Researcher: The target is a bacterial DUF2383 domain-containing protein.

Target sequence: MVTDKLTADTISLLKECGAGVEMAIKSLDEVLDVVANPELKKLLESSKNDHENIGRGIKDILDSYDREPKELSPMAKAMSWTKINVKIAADKNDSTVADIMTDGCAMGIKTLCKYKNEYKNADRQSVETAEKIIKLEEDLVLKLRKYLLIFC

Starting minibinder: SAEKKAFYGLLPRNFGRLVRMVKLINFVEAALEAGGEGVTPEDVERARRYKDTLRLIVRRMKELDAADQ

Predicted structure:
Amino acid sequence: MVTDKLTADTISLLKECGAGVEMAIKSLDEVLDVVANPELKKLLESSKNDHENIGRGIKDILDSYDREPKELSPMAKAMSWTKINVKIAADKNDSTVADIMTDGCAMGIKTLCKYKNEYKNADRQSVETAEKIIKLEEDLVLKLRKYLLIFC
Amino acid sequence: SAEKKAFYGLLPRNFGRLVRMVKLINFVEAALEAGGEGVTPEDVERARRYKDTLRLIVRRMKELDAADQ
């Protein structure tokens, strides 16, 4: 029972971390081609690389448990795509990109905090993985602030 | 909020329509940047109407998100 809960919570938290990272990478892919400012583009490319590195680490850990990363549901992918692409099509500029990514990071941070609290028996490595993602996205939110504009 | 849930519940139901609107806008804008070949004045006008509709949708998203604060 206790051993089952430790392993179950560890796998569950890692799967949610992996899903969050995968959604972040897909969101970054959707916006990168429309970014005009080269400094903003470099910031987002660097963040994508960092998310990919963490994602590979999650996959390696899950492989050691003989488990696969969590696949994003078709509905979740469809909703994310819709929100991003509707906003870009409505107002295609760097401020829209910064707004999309800030909202995505805020949701990702909130979601992972909730899963950390839910999976109380997860091992230290999985909790540290969640914290690393949260830190990465907090840092990105801070760096995006100068691109948030009311009028463009 | 109930209004936010109702609004965001409508997005999946209208997914195909929204995809079509986004694709037309992107196609028309890319074609105009490339010199306008393959687009009719009717395509341009429809893309403008679709873009106005998407702007209203985005404005409503922002209103509902702010109301949760």

Modeller: The structures and binding effects here, however plausible, are computed rather than measured.

Researcher: Does Phe15Pro strengthen the binder's hold on the target?

Modeller: No, predicted binding gets far weaker. Phe15, in the binder's first helix, rests against target Ala78, Trp81 and Thr82, whereas the variant has no reliable pose. Proline removes the aromatic ring and a backbone hydrogen-bond donor, so it probably harms both packing and helix.

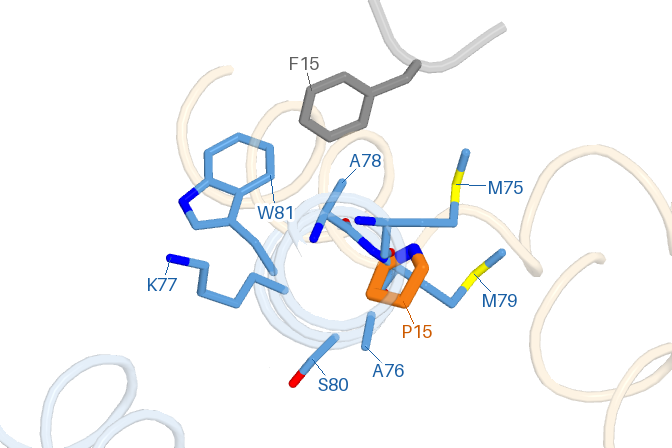
Phe15Pro overlaid on the earlier pose, with the old side chain gray, the new one orange, and target residues including Ala78 and Trp81 blue. Dashes in these pictures mark polar contacts in a single prediction; the text follows the consensus of the predictions, so the two can differ.

Researcher: Does Leu18Lys/Leu54Gln reduce binding?

Modeller: Yes, sharply, in the prediction. These leucines, one on each binder helix, meet at target Val86, and Leu54 also touches target Ala90. The variant cannot be placed with confidence, perhaps because polar side chains suit that nonpolar patch poorly.

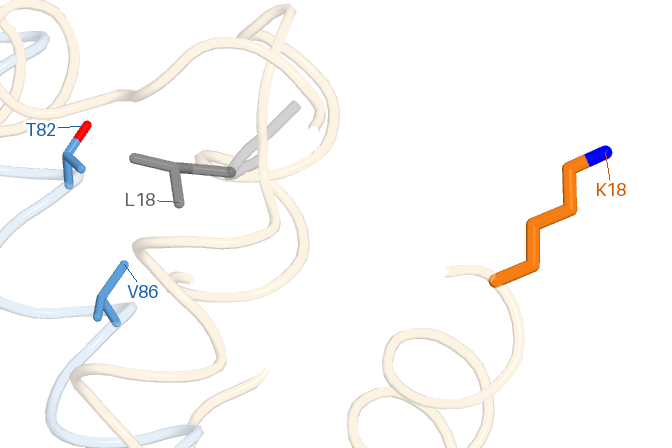
Leu18Lys on the earlier pose, beside target Thr82 and Val86.

Researcher: What would you expect from Leu11Phe?

Modeller: Expect much weaker binding. Leu11, on the first helix, lies against target Met79, and no convincing complex emerges with phenylalanine. Both side chains are hydrophobic, so the ring's bulk or shape may be the problem.

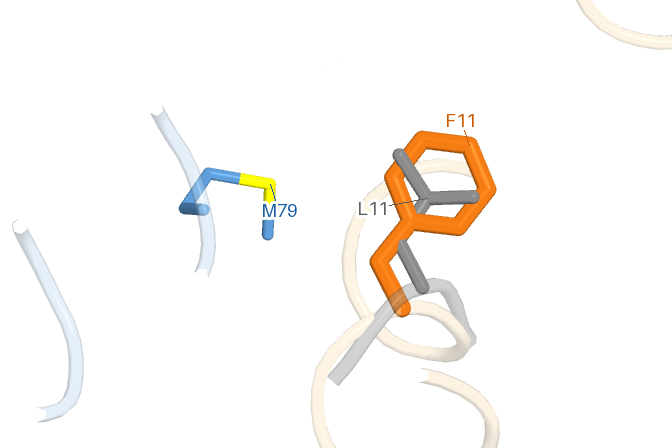
Leu11Phe on the earlier pose, beside target Met79.

Researcher: Tyr8Glu/Ile57Val and the running best bind about equally. True or false?

Modeller: False; the variant is predicted to bind far worse, with no settled pose. Binder Tyr8 leans on target Lys83, while Ile57, on the second helix, grazes target Val86. Glutamate could in principle pair with lysine, but it lacks tyrosine's broad packing surface. Either mutation could be responsible.

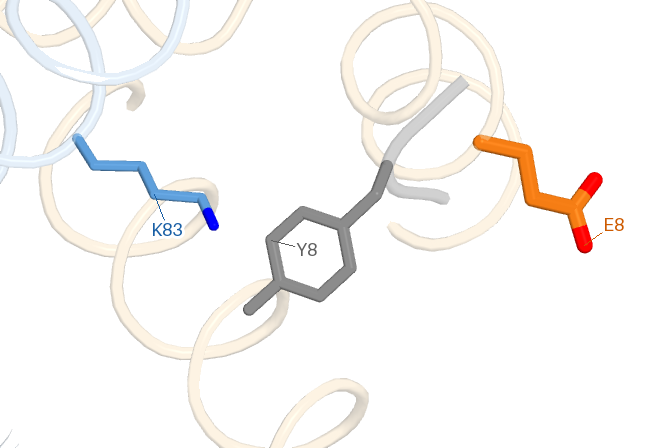
Tyr8Glu on the earlier pose, beside target Lys83.

Researcher: Does Phe15Met/Asn26Trp strengthen binding?

Modeller: No, modelled binding is much weaker, and the placement is uncertain. Flexible methionine may not replace the ring against target Ala78, Trp81 and Thr82. But binder position 26, previously without steady target contact, also gains considerable bulk.

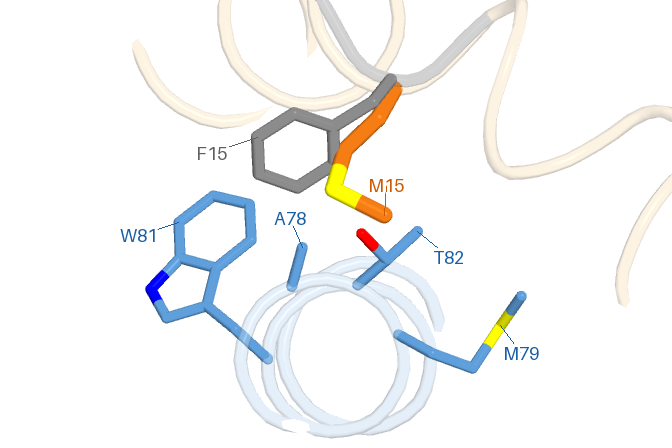
Phe15Met on the earlier pose, near target Ala78, Trp81 and Thr82.

Researcher: Does Ile25Val/Asp52Ala reduce binding?

Modeller: No, it increases predicted binding, and this design replaces the starting one as the running best. On the first helix, Ile25 sits against target Ala89, which the shorter valine only brushes. On the second, position 52 has no steady target contact before or after, and Lys51 loosens from target Ala90. The contacts don't explain the gain. Alanine favors helices more than aspartate does, which might help, but neither mutation appears alone.

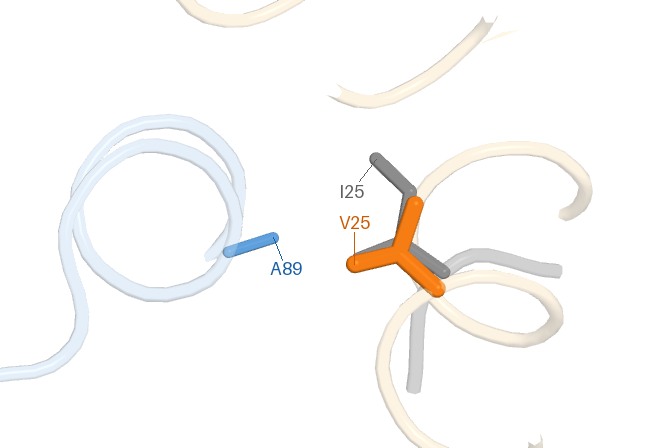
Ile25Val beside target Ala89.

Researcher: What would you expect if Phe15Leu/Val22Leu were added?

Modeller: Expect far weaker binding, with no dependable pose. Binder Phe15 now contacts target Ala78 and Trp81, and Val22, on the same helix, nestles among target Trp81, Asn85, Val86 and Ala89. Leucine might underfill the first site or crowd the second.

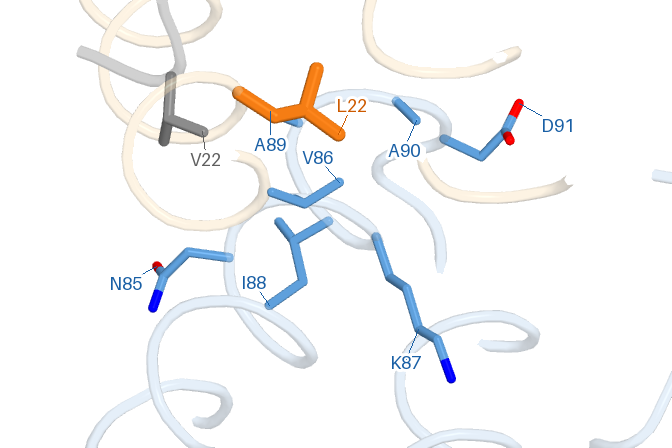
Val22Leu on the earlier pose, near target Asn85, Val86 and Ala89.

Researcher: Pro12Ala/Phe15His binds about as well as the running best. True or false?

Modeller: True, as modelled, and it is not carried forward. On the first helix, Pro12 touches target Met75 and Met79, while alanine keeps only Met75. Binder His15 preserves the contacts with target Ala78 and Trp81, suggesting that another flat ring can serve. Binder Lys51 also regains target Ala90.

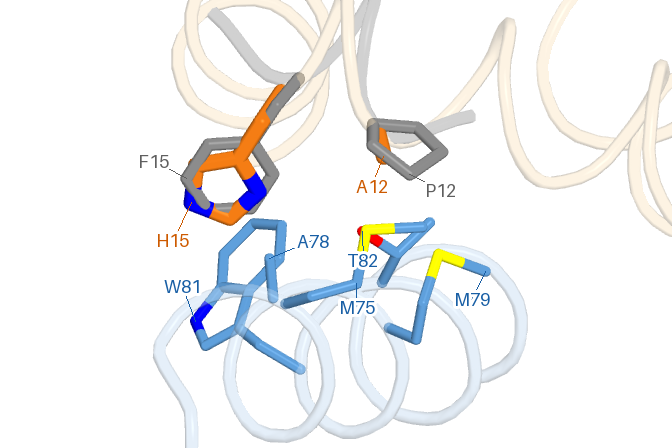
Pro12Ala/Phe15His with target Met75, Ala78, Met79 and Trp81.

Researcher: Does Tyr8Met/Leu18Glu strengthen binding?

Modeller: No, computed binding falls steeply, leaving no clear arrangement. In the running best, Tyr8 spans target Met79 and Lys83, and Leu18 lightly touches target Thr82 and Val86. Losing the ring, putting a charge near that valine, or both could account for it.

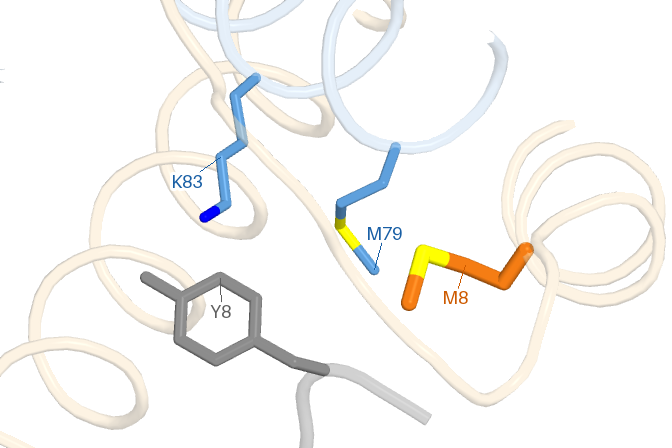
Tyr8Met on the earlier pose, beside target Met79 and Lys83.

Researcher: Does Tyr8Leu alone reduce binding?

Modeller: Yes, the predicted loss is large. Leucine gives up tyrosine's contacts with target Met79 and Lys83 and finds no stable replacement. The effect spreads along the binder helix: Leu11 loses target Thr82, Pro12 loses target Met75, and Phe15 trades target Trp81 for Thr82. The tyrosine seems to anchor this end.

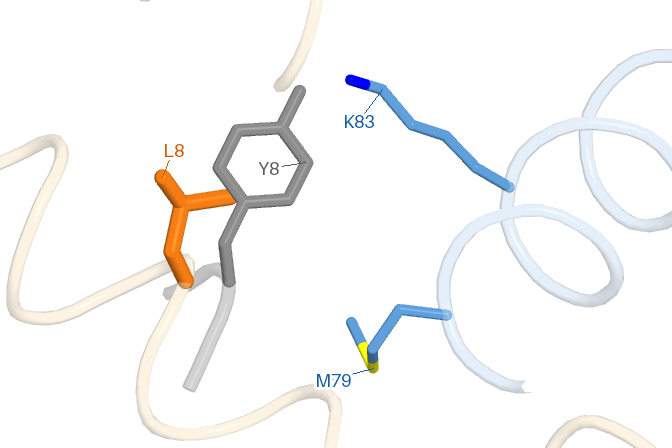
Tyr8Leu beside target Met79 and Lys83.

Researcher: What would you expect from Tyr8Val/Lys51Tyr?

Modeller: Much weaker binding is expected, without a trustworthy pose. Valine is probably too short to span target Met79 and Lys83. Binder Lys51 only skims target Ala89 and Ala90, and the separate effect of tyrosine there is unknown.

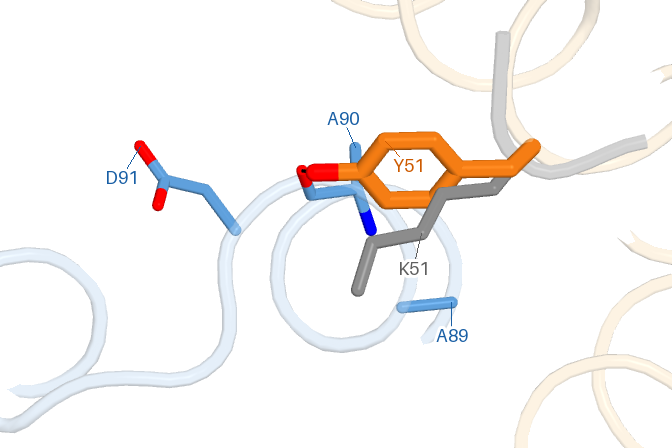
Lys51Tyr near target Ala89, Ala90 and Asp91.

Researcher: Leu11Gln/Val58Lys and the running best bind about equally. True or false?

Modeller: False; modelled binding is far worse, and the docking is unresolved. Binder Leu11 covers target Met79 and Thr82, while Val58, on the second helix, meets target Val86 and Lys87. Both mutations make hydrophobic contact positions polar, and the new lysine might also repel target Lys87.

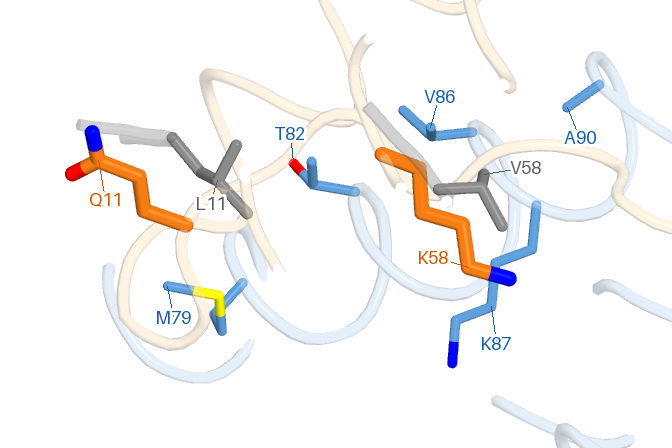
Leu11Gln/Val58Lys on the earlier pose, with target Met79, Thr82, Val86 and Lys87.

Researcher: Does Val19Gln/Met61Tyr strengthen binding?

Modeller: No, it is predicted to weaken greatly, with no well-defined complex. Val19, on the first helix, presses against target Trp81, and Met61, on the second, just reaches target Lys87. An amide may suit the tryptophan poorly, or the rigid tyrosine may not fit.

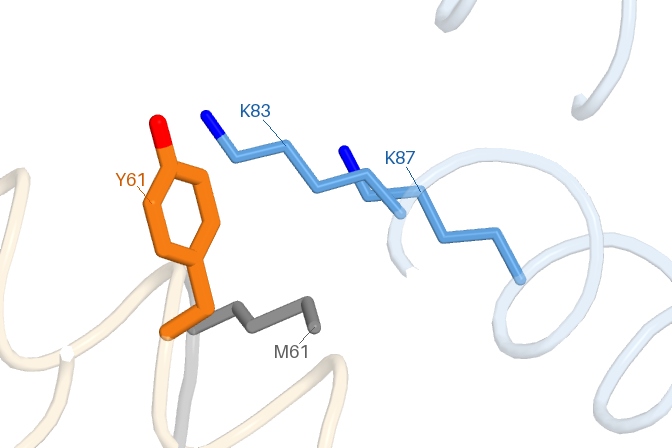
Met61Tyr on the earlier pose, near target Lys83 and Lys87.

Researcher: Does Leu18Lys by itself reduce binding?

Modeller: Yes, predicted binding drops heavily, and no pose is convincing. Although the leucine makes only glancing contact with target Thr82 and Val86, lysine there may bury a charge or disturb the binder's own packing.

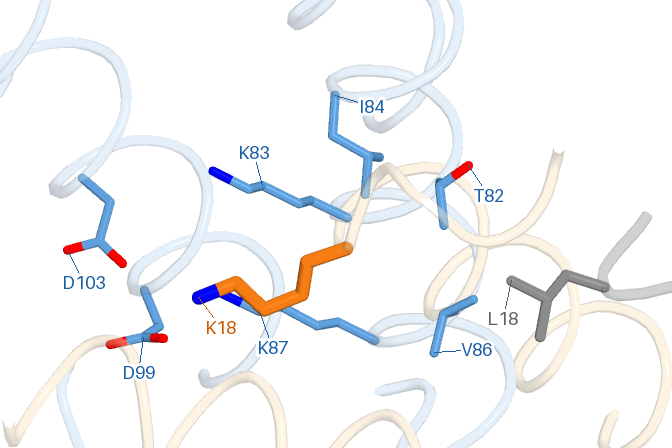
Leu18Lys on the earlier pose, near target Thr82, Lys83, Val86 and Lys87.

Researcher: What would you expect from Pro12Leu?

Modeller: Expect stronger binding, probably; this becomes the running best. Proline contacts target Met75 and Met79, whereas leucine settles against Ala78 and Met79, and binder Leu11 loses its own contact with target Met79. Leucine may fill this hydrophobic patch better, and restoring a backbone hydrogen-bond donor may steady the helix. Alanine also restores that donor but gives no predicted gain alongside Phe15His, so side-chain size plausibly matters.

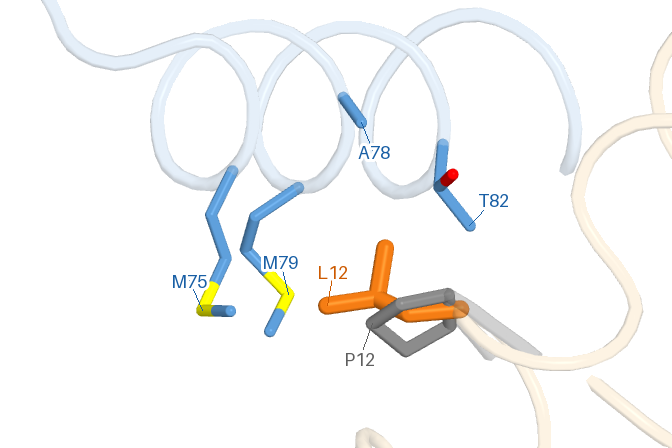
Pro12Leu with target Met75, Ala78, Met79 and Thr82.

Researcher: Phe15Tyr/Val22Pro binds about as well as this new running best. True or false?

Modeller: False; it is predicted to bind far worse and has no secure placement. Tyrosine adds a hydroxyl near target Ala78 and Trp81. Proline may kink the binder helix where valine meets target Trp81, Asn85, Val86 and Ala89. The proline is a natural suspect, but the pair doesn't isolate it.

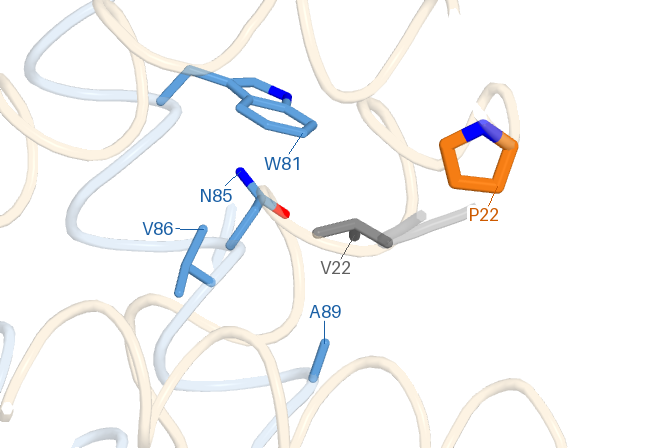
Val22Pro on the earlier pose, among target Trp81, Asn85, Val86 and Ala89.

Researcher: Does Asn26Tyr/Met61Gln strengthen binding?

Modeller: No, computed binding gets weaker. Binder Asn26 hardly reaches target Ala89, while tyrosine hydrogen-bonds to target Asn85 and lies against Ile88 and Ala89. Binder Val25 also closes on that alanine. However, binder Met61 now rests on target Lys87, and glutamine only grazes Lys87 and Asp103. That lost packing may outweigh the new contacts, though neither mutation is isolated.

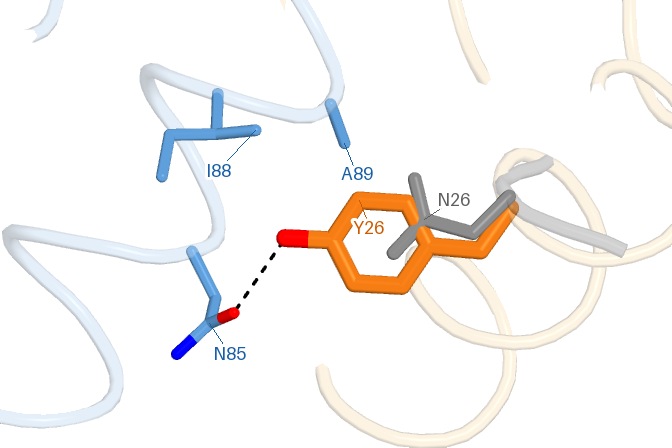
Asn26Tyr with target Asn85, Ile88 and Ala89.

Researcher: Which design is best overall?

Modeller: The one carrying Pro12Leu/Ile25Val/Asp52Ala. It is predicted to bind far better than the start, with a confidently modelled interface.

Final sequence: SAEKKAFYGLLLRNFGRLVRMVKLVNFVEAALEAGGEGVTPEDVERARRYKATLRLIVRRMKELDAADQ

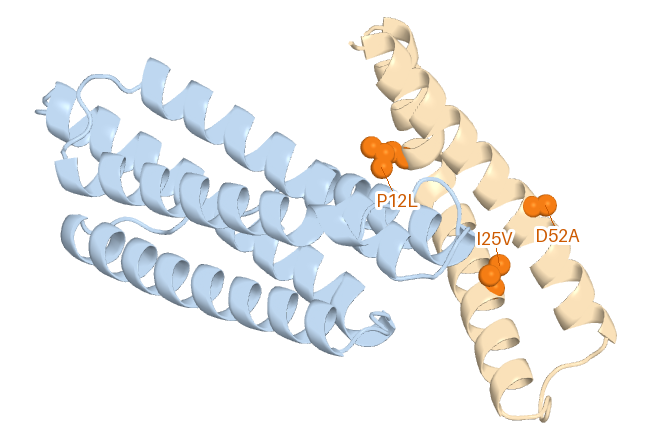
The final complex, with the target pale blue, the binder pale orange, and the Pro12Leu/Ile25Val/Asp52Ala side chains as orange spheres.

Researcher: What does this target want from a binder?

Modeller: The predictions favor two helices presenting a closely fitted, mostly hydrophobic face to the target's helical stretch from Ala78 to Ala90.

On the binder's first helix, they favor tyrosine at 8 against target Met79 and Lys83, and leucine at 12 against target Ala78 and Met79. Position 15 seems to suit a flat ring, phenylalanine or possibly histidine, beside target Trp81. Compact valines at 19 and 22 meet that same tryptophan, though they are only ever changed alongside other residues.

On the second helix, Leu54, Ile57 and Val58 gather around target Val86, and Val58 and Met61 meet target Lys87. Binder Lys51 and Arg55 rest on target Ala90, with the arginine hydrogen-bonding to its backbone. Binder Asp65 sits near the like-charged target Asp103, a possible liability that no mutation addresses. Valine at 25 and alanine at 52 are favored as a pair.

The predictions argue against proline at 15, lysine at 18, phenylalanine at 11 and replacing Tyr8. Paired mutations also caution against making the hydrophobic face polar. Even a lightly touching residue such as binder Leu18 can matter, and extra contacts alone do not ensure better predicted binding.